Biochemist: The target is an archaeal winged helix-turn-helix transcriptional regulator: MGDDGGVGIDVLRVSQLLTDEYSIKILVATVRQPKSAQDIANKFGIPIAATYRRIKDLEAAGLIVCQERRLSQQGKRVSYYLSMLKNAYVFFEDGSLRVKFQLKTGGADRFGDDWHEVQLDPSKGDDKDREDK

The starting antibody Fv, numbered sequentially along each chain, is: VH: EVQLVQSGAEVKKPGESLKISCKGSGYIGILPFDGWVRQMPGKGLEWMGDIYLFVSLTYYSEKFKVQVTISADKSISTAYLQWSSLKASDTAMYYCARSHYDGNKLLEYWGQGTLVTVSS VL: DIVMTQTPLSLSVTPGQPASISCRSSQSLQGSFGEILLHWYLQKPGQSPQLLIYEASNRAEGVPDRFSGSGSGTDFTLKISRVEAEDVGVYYCMQSLGDTSTFGQGTKVEIK

Predicted complex (target, then binder):
Amino acid sequence: MGDDGGVGIDVLRVSQLLTDEYSIKILVATVRQPKSAQDIANKFGIPIAATYRRIKDLEAAGLIVCQERRLSQQGKRVSYYLSMLKNAYVFFEDGSLRVKFQLKTGGADRFGDDWHEVQLDPSKGDDKDREDK
Amino acid sequence: EVQLVQSGAEVKKPGESLKISCKGSGYIGILPFDGWVRQMPGKGLEWMGDIYLFVSLTYYSEKFKVQVTISADKSISTAYLQWSSLKASDTAMYYCARSHYDGNKLLEYWGQGTLVTVSS
Amino acid sequence: DIVMTQTPLSLSVTPGQPASISCRSSQSLQGSFGEILLHWYLQKPGQSPQLLIYEASNRAEGVPDRFSGSGSGTDFTLKISRVEAEDVGVYYCMQSLGDTSTFGQGTKVEIK
Repeated sequence: MGDDGGVGIDVLRVSQLLTDEYSIKILVATVRQPKSAQDIANKFGIPIAATYRRIKDLEAAGLIVCQERRLSQQGKRVSYYLSMLKNAYVFFEDGSLRVKFQLKTGGADRFGDDWHEVQLDPSKGDDKDREDK
Repeated sequence: EVQLVQSGAEVKKPGESLKISCKGSGYIGILPFDGWVRQMPGKGLEWMGDIYLFVSLTYYSEKFKVQVTISADKSISTAYLQWSSLKASDTAMYYCARSHYDGNKLLEYWGQGTLVTVSS
Repeated sequence: DIVMTQTPLSLSVTPGQPASISCRSSQSLQGSFGEILLHWYLQKPGQSPQLLIYEASNRAEGVPDRFSGSGSGTDFTLKISRVEAEDVGVYYCMQSLGDTSTFGQGTKVEIK
């Protein structure tokens, strides 16, 4: 199974993750320094199993990476994760929800064209272009 | 355009509590943060701590972590800096600063400052 | 905390002459993706600080090209190719690599 990279970003998965409190906490906790799942769980009081599940989902969406692995005192390899997310916004305008985000590995400067944007369809179903309204 | 408006100057006595605010307007991301910076009279800038408003995750300088509390109300895009018991040595200008690009914790936009004076 | 040390702490410059400010960190400021988490701020007299240079060498929007930043690892330099009257103020470096940020002591730049 290969790594999908940035091409594998799933619109629905990204929108769910960027509105999920635990996922946001994991991304914020790992924005500066790589941290283990246990470190993250301890910081926020998140159940360790839920933390691993969110990390797996975030990895699959390209929003977090395993930066390194370290040996514990028990000889186990412990994964340390770093957020790929540089910035993210959620816009709620005229009944439409838009998510705009920027990844650290996008290559351009922090003000460049390295933004990704997804649009979430509300239950109304006929407003694919509500941003223009 | 991000604009940061801080609460007004305060004159307090030692032992009193205080909560000052920094309200942001303009574009709001889901990962906004607010950094607090102290400048004592005639001195340099000191980073006190910051908060990611949406999740209320805070980071503190070791110097300040037992002296102040940083908090937020994300519904009104406002961060707070709070003392439970002021000292005369807390007399200073306090700035808030934010960035859209919070992965680097860059202090891109700055408030006007809140002057806090603590004297007997 | 990562310690940031600026030199000189004060600088008097004849208008039109270059100025150079050094900033040294107690550890490398290189992030995991090669970014350099060192920034420069200017506080003009009576004003709030403003961003000048981010990530060691990138000018913030609206900053004149006479300002340049360089360096990597633990050693960083801010240069002003020709100092002008509006460049008077205190210059600070800041690191944002750790969970905590730190400023240098500041370098006051004056015109003689």

Structural biologist: All structures and binding outcomes here are computer predictions rather than measurements.

Biochemist: Is the VH H100M/VL F33Y variant expected to keep, gain or lose binding?

Structural biologist: It is likely to lose binding, so the start remains our reference, the best design so far. There, VH His100 rests on target Tyr89, and VL Phe33 sits against target Leu82, Met84, Lys104 and Thr105. An added hydroxyl may suit that partly greasy patch poorly, but the variant has no reliable pose, and neither change is isolated.

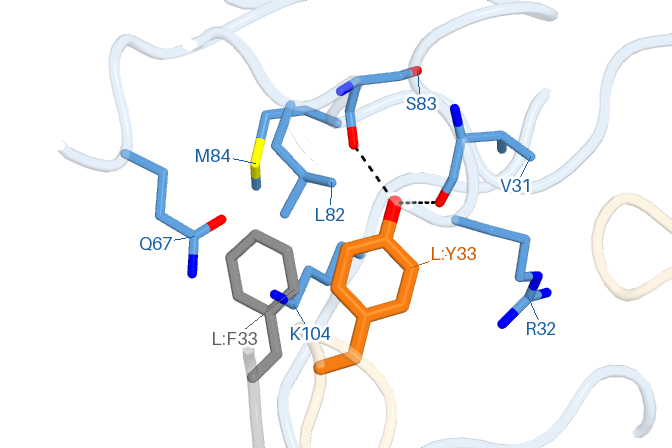
VL F33Y near target Leu82, Met84 and Lys104, with the old side chain gray, the new one orange and target residues blue. The close-ups each come from a single predicted structure, whose polar contacts are dashed; the discussion ignores those that don't recur across predictions.

Biochemist: Say whether VH V55S/S99D hurts or helps.

Structural biologist: It hurts predicted binding badly. In the reference, VH Val55 lies against the target helix at Ile24, Lys25 and Val28, while VH Ser99 hydrogen-bonds to target Arg110. The variant cannot be placed confidently. Serine would offer the helix less nonpolar surface, though the aspartate may share the blame.

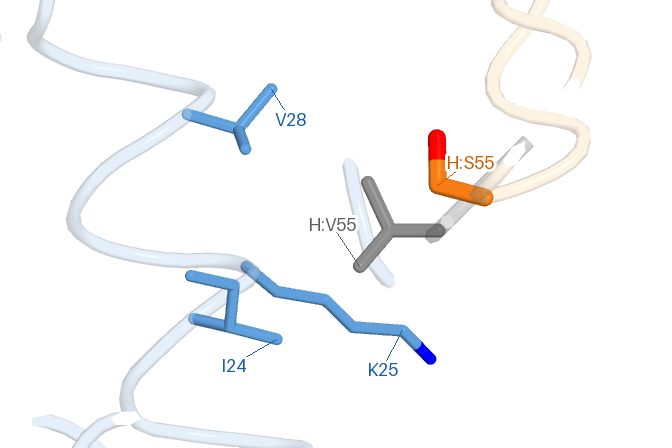
VH V55S beside target Ile24, Lys25 and Val28.

Biochemist: Rate VH S99W/VL D99L as a modification.

Structural biologist: Very harmful, most likely. It replaces VH Ser99, the partner of target Arg110, with a bulky ring, and removes the charge that pairs VL Asp99 with target Lys35. Either could matter, and there is no dependable pose to show the new contacts.

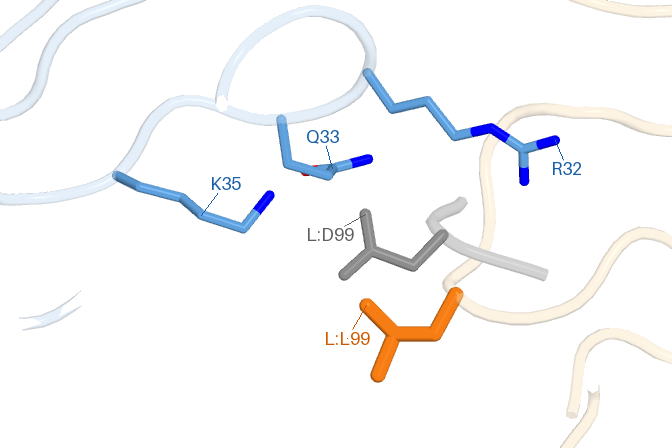
VL D99L laid onto the earlier design's pose, near target Arg32, Gln33 and Lys35.

Biochemist: Consider VH P32I/G103N. Does it raise, lower or preserve binding?

Structural biologist: It raises predicted binding greatly and becomes the reference. VH Gly103 had a backbone hydrogen bond with target Lys86; the asparagine instead lies against target Arg110 and hydrogen-bonds to it. VH position 32 has no steady contact either way, though replacing proline may free its loop.

Elsewhere, VH Leu31 gains contact with target Val28, VH Thr58 makes a backbone hydrogen bond to target Lys43, and VH Asp50 forms a salt bridge with target Arg32. That suggests a wider settling of the interface, which I cannot credit to either change alone.

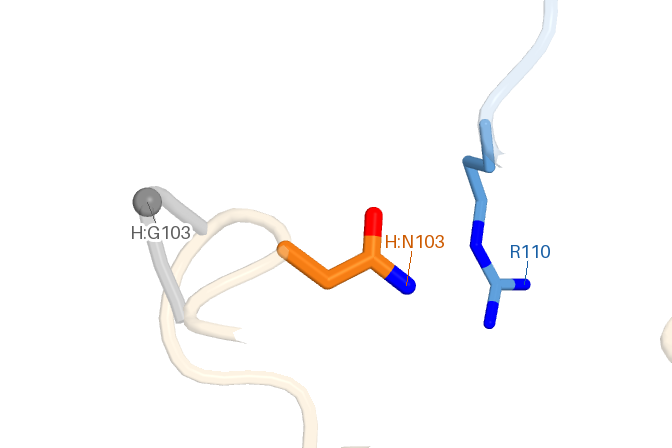
VH G103N beside target Arg110, with the old binder laid onto the new pose.

Biochemist: True or false: VH T58P would outperform the reference.

Structural biologist: True, it is predicted to bind better, and it is carried forward. Proline gives up the backbone hydrogen bond to target Lys43 and only grazes that residue, while VH Tyr27 gains contact with target Phe91. The local contacts do not explain the improvement; proline may steady the backbone.

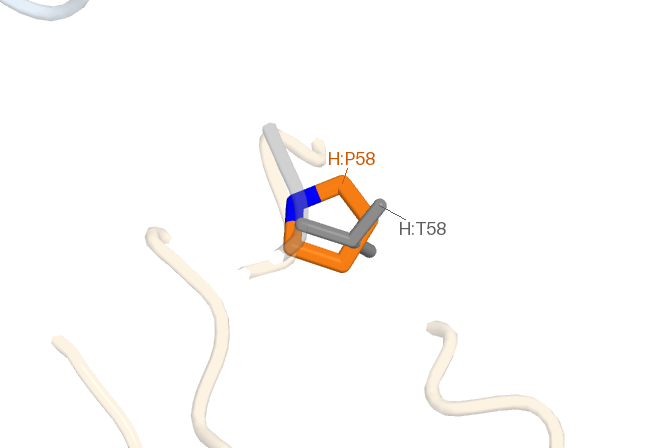
VH T58P, with no target residue close enough to be drawn.

Biochemist: Should VH P58I/N104Y keep, gain or lose binding?

Structural biologist: It is likely to lose binding. VH Ile58 restores the backbone bond to target Lys43, and VH position 104 goes from brushing target Arg110 to leaning on target Arg32. Target Gln33 gains a backbone hydrogen bond from VL Leu97 but loses its packing with VL Asp99. These contacts do not readily explain the decline.

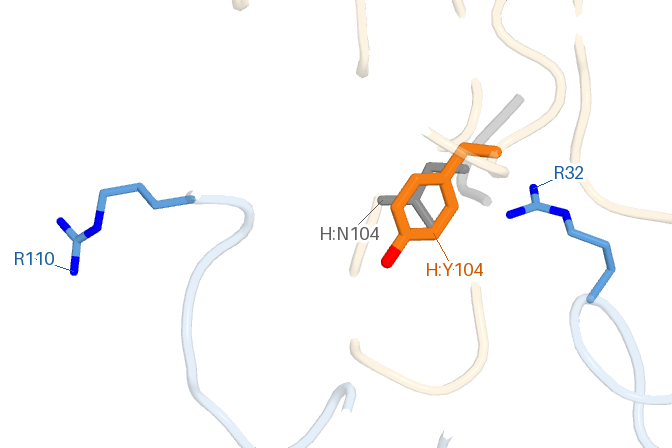
VH N104Y with target Arg32 and Arg110.

Biochemist: Does VH Y52F/Y59W hurt or help?

Structural biologist: It hurts severely in the prediction. VH Tyr52 nestles against target Val28, Val31 and Arg32 and hydrogen-bonds to that arginine, which VH Tyr59 also touches. Both replacement rings contact target Val28 and let go of the arginine. The pose shifts, and despite some new contacts, VH Ile30 loses its backbone pairing with target Ala88. The missing hydroxyl at VH position 52 and the larger tryptophan are both plausible causes.

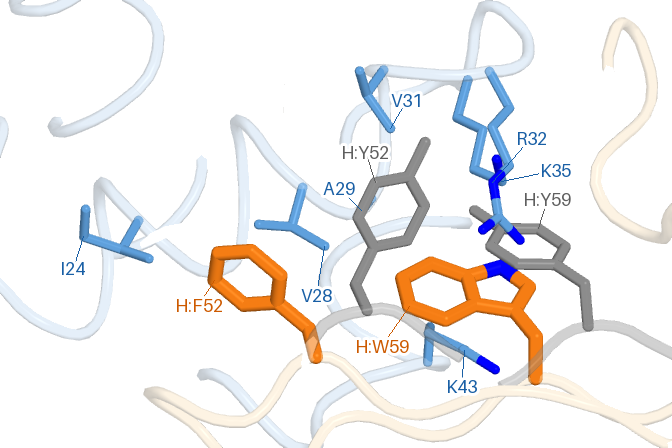
VH Y52F/Y59W among target residues including Val28, Val31 and Arg32.

Biochemist: How would you rate VH D50W/Y101V?

Structural biologist: Strongly harmful, most likely. Tryptophan cannot reproduce the salt bridge from VH Asp50 to target Arg32, and valine has less reach than VH Tyr101, which rests on target Phe111. No trustworthy pose emerges, so both explanations are inferences.

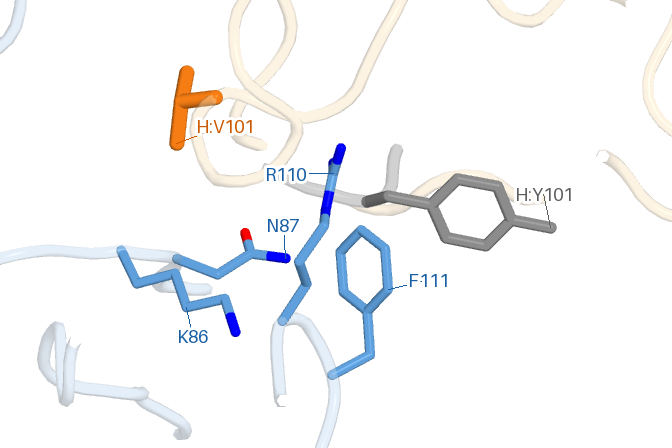
VH Y101V laid onto the earlier design's pose, near target Lys86, Asn87, Arg110 and Phe111.

Biochemist: Take VH Y52D alone. Does it raise, lower or preserve binding?

Structural biologist: It lowers predicted binding sharply, leaving the pose uncertain. An acid might seem a natural partner for target Arg32, but aspartate is short and probably cannot replace the ring's coverage of target Val28 and Val31.

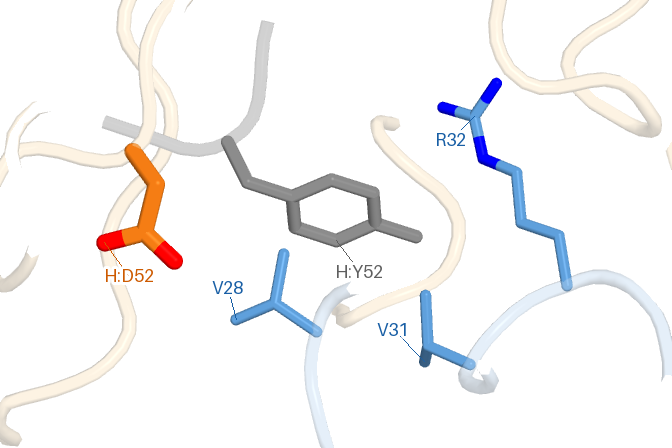
VH Y52D beside target Val28, Val31 and Arg32.

Biochemist: True or false: VH Y27S/D50P would beat the reference.

Structural biologist: False, it is expected to fall far short. VH position 27 trades target Phe91 for Tyr89, and VH Pro50 has no steady contact where aspartate paired with target Arg32. The binder shifts, separating VH Tyr52 from target Val31 and VH Phe54 from target Ile24. Both variants lacking VH Asp50 fare badly, which suggests its salt bridge matters, although each carries a second change.

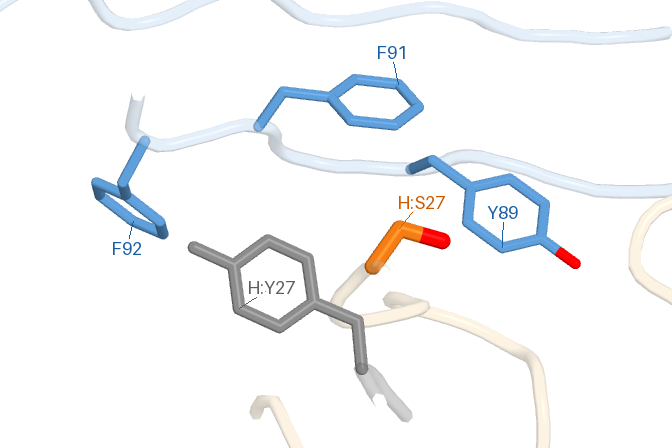
VH Y27S near target Tyr89, Phe91 and Phe92.

Biochemist: Would you expect VH Y52Q to keep, gain or lose binding?

Structural biologist: It is likely to lose a great deal. Glutamine still reaches target Val28 but gives up Val31 and Arg32, hydrogen bond included. New backbone bonds, from VH Ile28 to target Val90 and from VH Asn103 to target Arg32, do not compensate. A flexible polar chain seems a poor substitute for a broad ring with a polar tip.

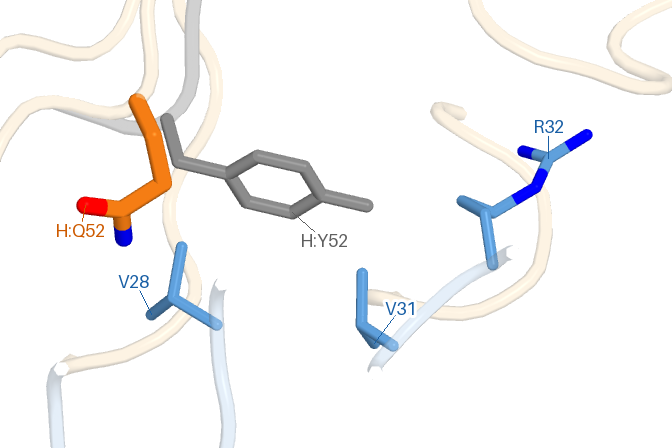
VH Y52Q with target Val28, Val31 and Arg32.

Biochemist: Say whether VH H100E hurts or helps.

Structural biologist: Neither; predicted binding is about the same, and the reference keeps histidine. Both side chains only skim target Asn87 and Tyr89, which may be why a new charge is tolerated.

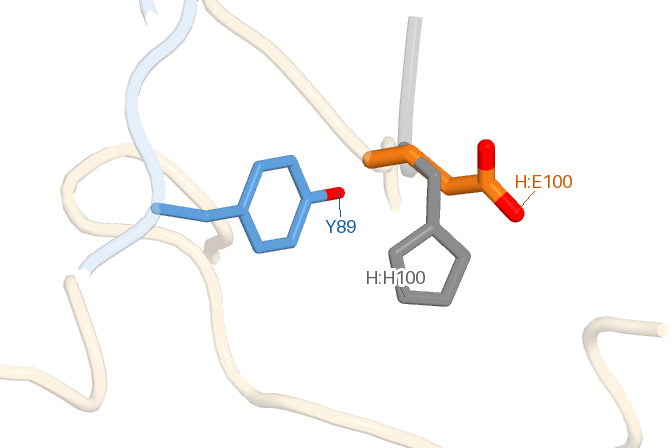
VH H100E near target Tyr89.

Biochemist: Rate VH V55W for binding.

Structural biologist: Very harmful, most likely. In the reference, VH Val55 fits among target Lys25, Val28 and Phe44. Tryptophan gives no reliable pose and may be too large. Together with the earlier serine variant, this suggests a site for a compact, nonpolar side chain.

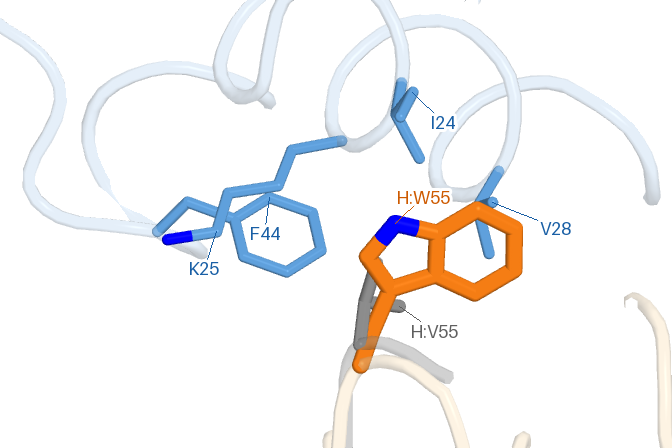
VH V55W laid onto the earlier design's pose, among target Ile24, Lys25, Val28 and Phe44.

Biochemist: Consider VH Y52I/VL E55D. Is binding raised, lowered or preserved?

Structural biologist: It is predicted to be much lower. Of the tyrosine's partners, VH Ile52 retains only target Val28. Shortening VL Glu55 to aspartate loses its salt bridge with target Arg110, and VH Val55 slips off target Lys25 and Phe44. The changes cannot be separated, but the result fits a preference for tyrosine at VH position 52.

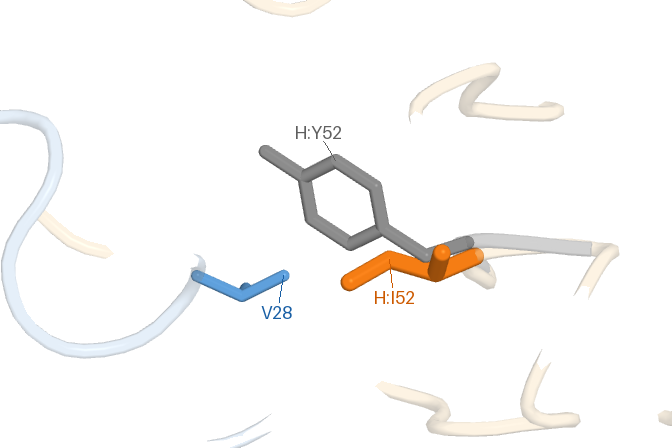
VH Y52I beside target Val28, with the old binder laid onto the new pose.

Biochemist: True or false: VH K105I/E108A would outperform the reference.

Structural biologist: True, it is expected to bind better, and it becomes the reference. VH Lys105 pressed against target Arg32, putting positive charges close together. Isoleucine makes no steady contact, nor does VH position 108 before or after. VH Tyr101 gains a backbone hydrogen bond to target Tyr89, and VH Asn104 bonds to the backbone of target Lys86, which VH Leu31 leaves. Relief of repulsion is a plausible reason, though the alanine may contribute.

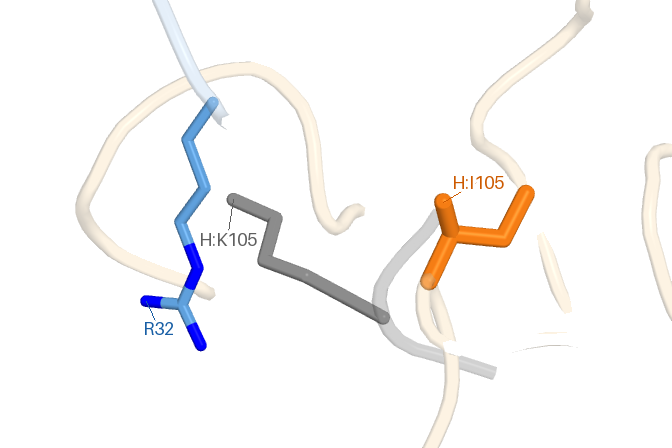
VH K105I near target Arg32.

Biochemist: Is VL D99Q expected to keep, gain or lose binding?

Structural biologist: It is likely to lose binding. Glutamine keeps the backbone bond to target Arg32 and still touches and hydrogen-bonds to target Gln33, but the salt bridge with target Lys35 disappears. The negative charge therefore seems to matter, consistent with the earlier leucine variant.

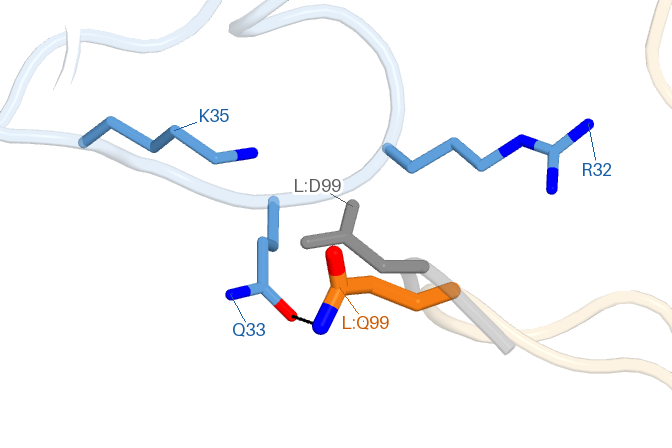
VL D99Q with target Arg32, Gln33 and Lys35.

Biochemist: Does VH F33Y hurt or help?

Structural biologist: Neither, by the prediction, so phenylalanine stays. Either ring makes only glancing contact with target Arg32, and the hydroxyl appears to add little.

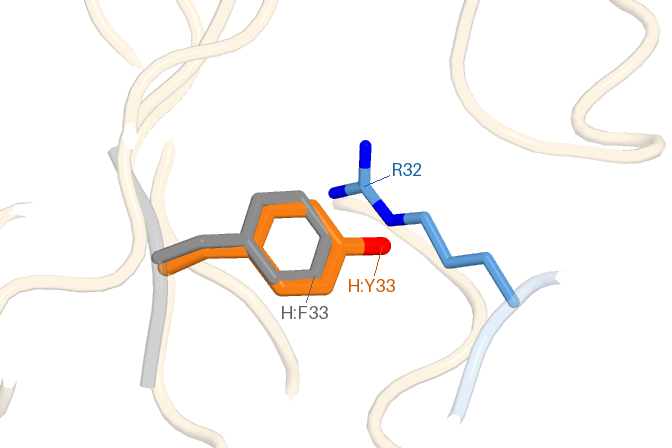
VH F33Y beside target Arg32.

Biochemist: Which design ranks highest overall?

Structural biologist: The one carrying VH P32I/T58P/G103N/K105I/E108A. It has a confidently modelled interface and is predicted to bind far better than the start.

Its sequence is: VH: EVQLVQSGAEVKKPGESLKISCKGSGYIGILIFDGWVRQMPGKGLEWMGDIYLFVSLPYYSEKFKVQVTISADKSISTAYLQWSSLKASDTAMYYCARSHYDNNILLAYWGQGTLVTVSS VL: DIVMTQTPLSLSVTPGQPASISCRSSQSLQGSFGEILLHWYLQKPGQSPQLLIYEASNRAEGVPDRFSGSGSGTDFTLKISRVEAEDVGVYYCMQSLGDTSTFGQGTKVEIK

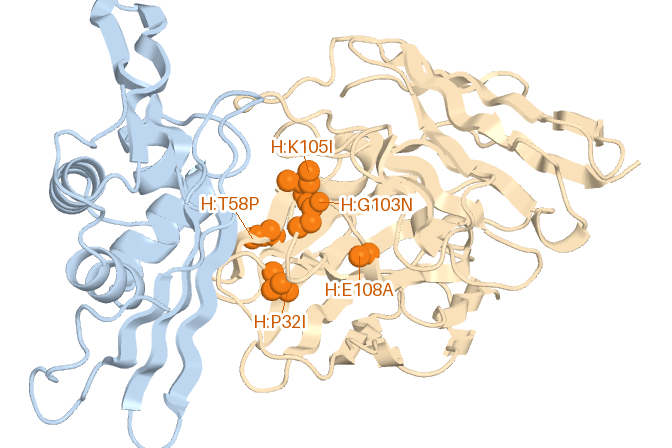
The whole final complex, with the target pale blue, the binder pale orange and side chains that differ from the start as orange spheres.

Biochemist: What does this target want from a binder?

Structural biologist: The predictions favor acids and aromatics around its basic loop: VH Asp50 for target Arg32, VL Asp99 for target Lys35, and VH Tyr52 and Tyr59 against the arginine. The case for VH Tyr52, which supplies both a ring and a hydrogen bond, is especially consistent.

On the target's helical surface, around Ile24, Val28 and Phe44, they favor nonpolar side chains: VH Ile30, Leu31, Phe54, Leu57 and a compact Val55. Along the target's strands, VH Ile30, Tyr101 and Asn104 supply hydrogen bonds, VH Tyr27 meets target Phe91, and VL Phe33 covers target Leu82 and nearby Met84. They also favor VH Pro58, and VH Ile32 together with Asn103, perhaps for loop shape.

They argue against replacing VH Tyr52, putting a bulky or probably a polar residue at VH position 55, or removing the acids facing the basic loop. More tentatively, they disfavor a positive charge beside target Arg32.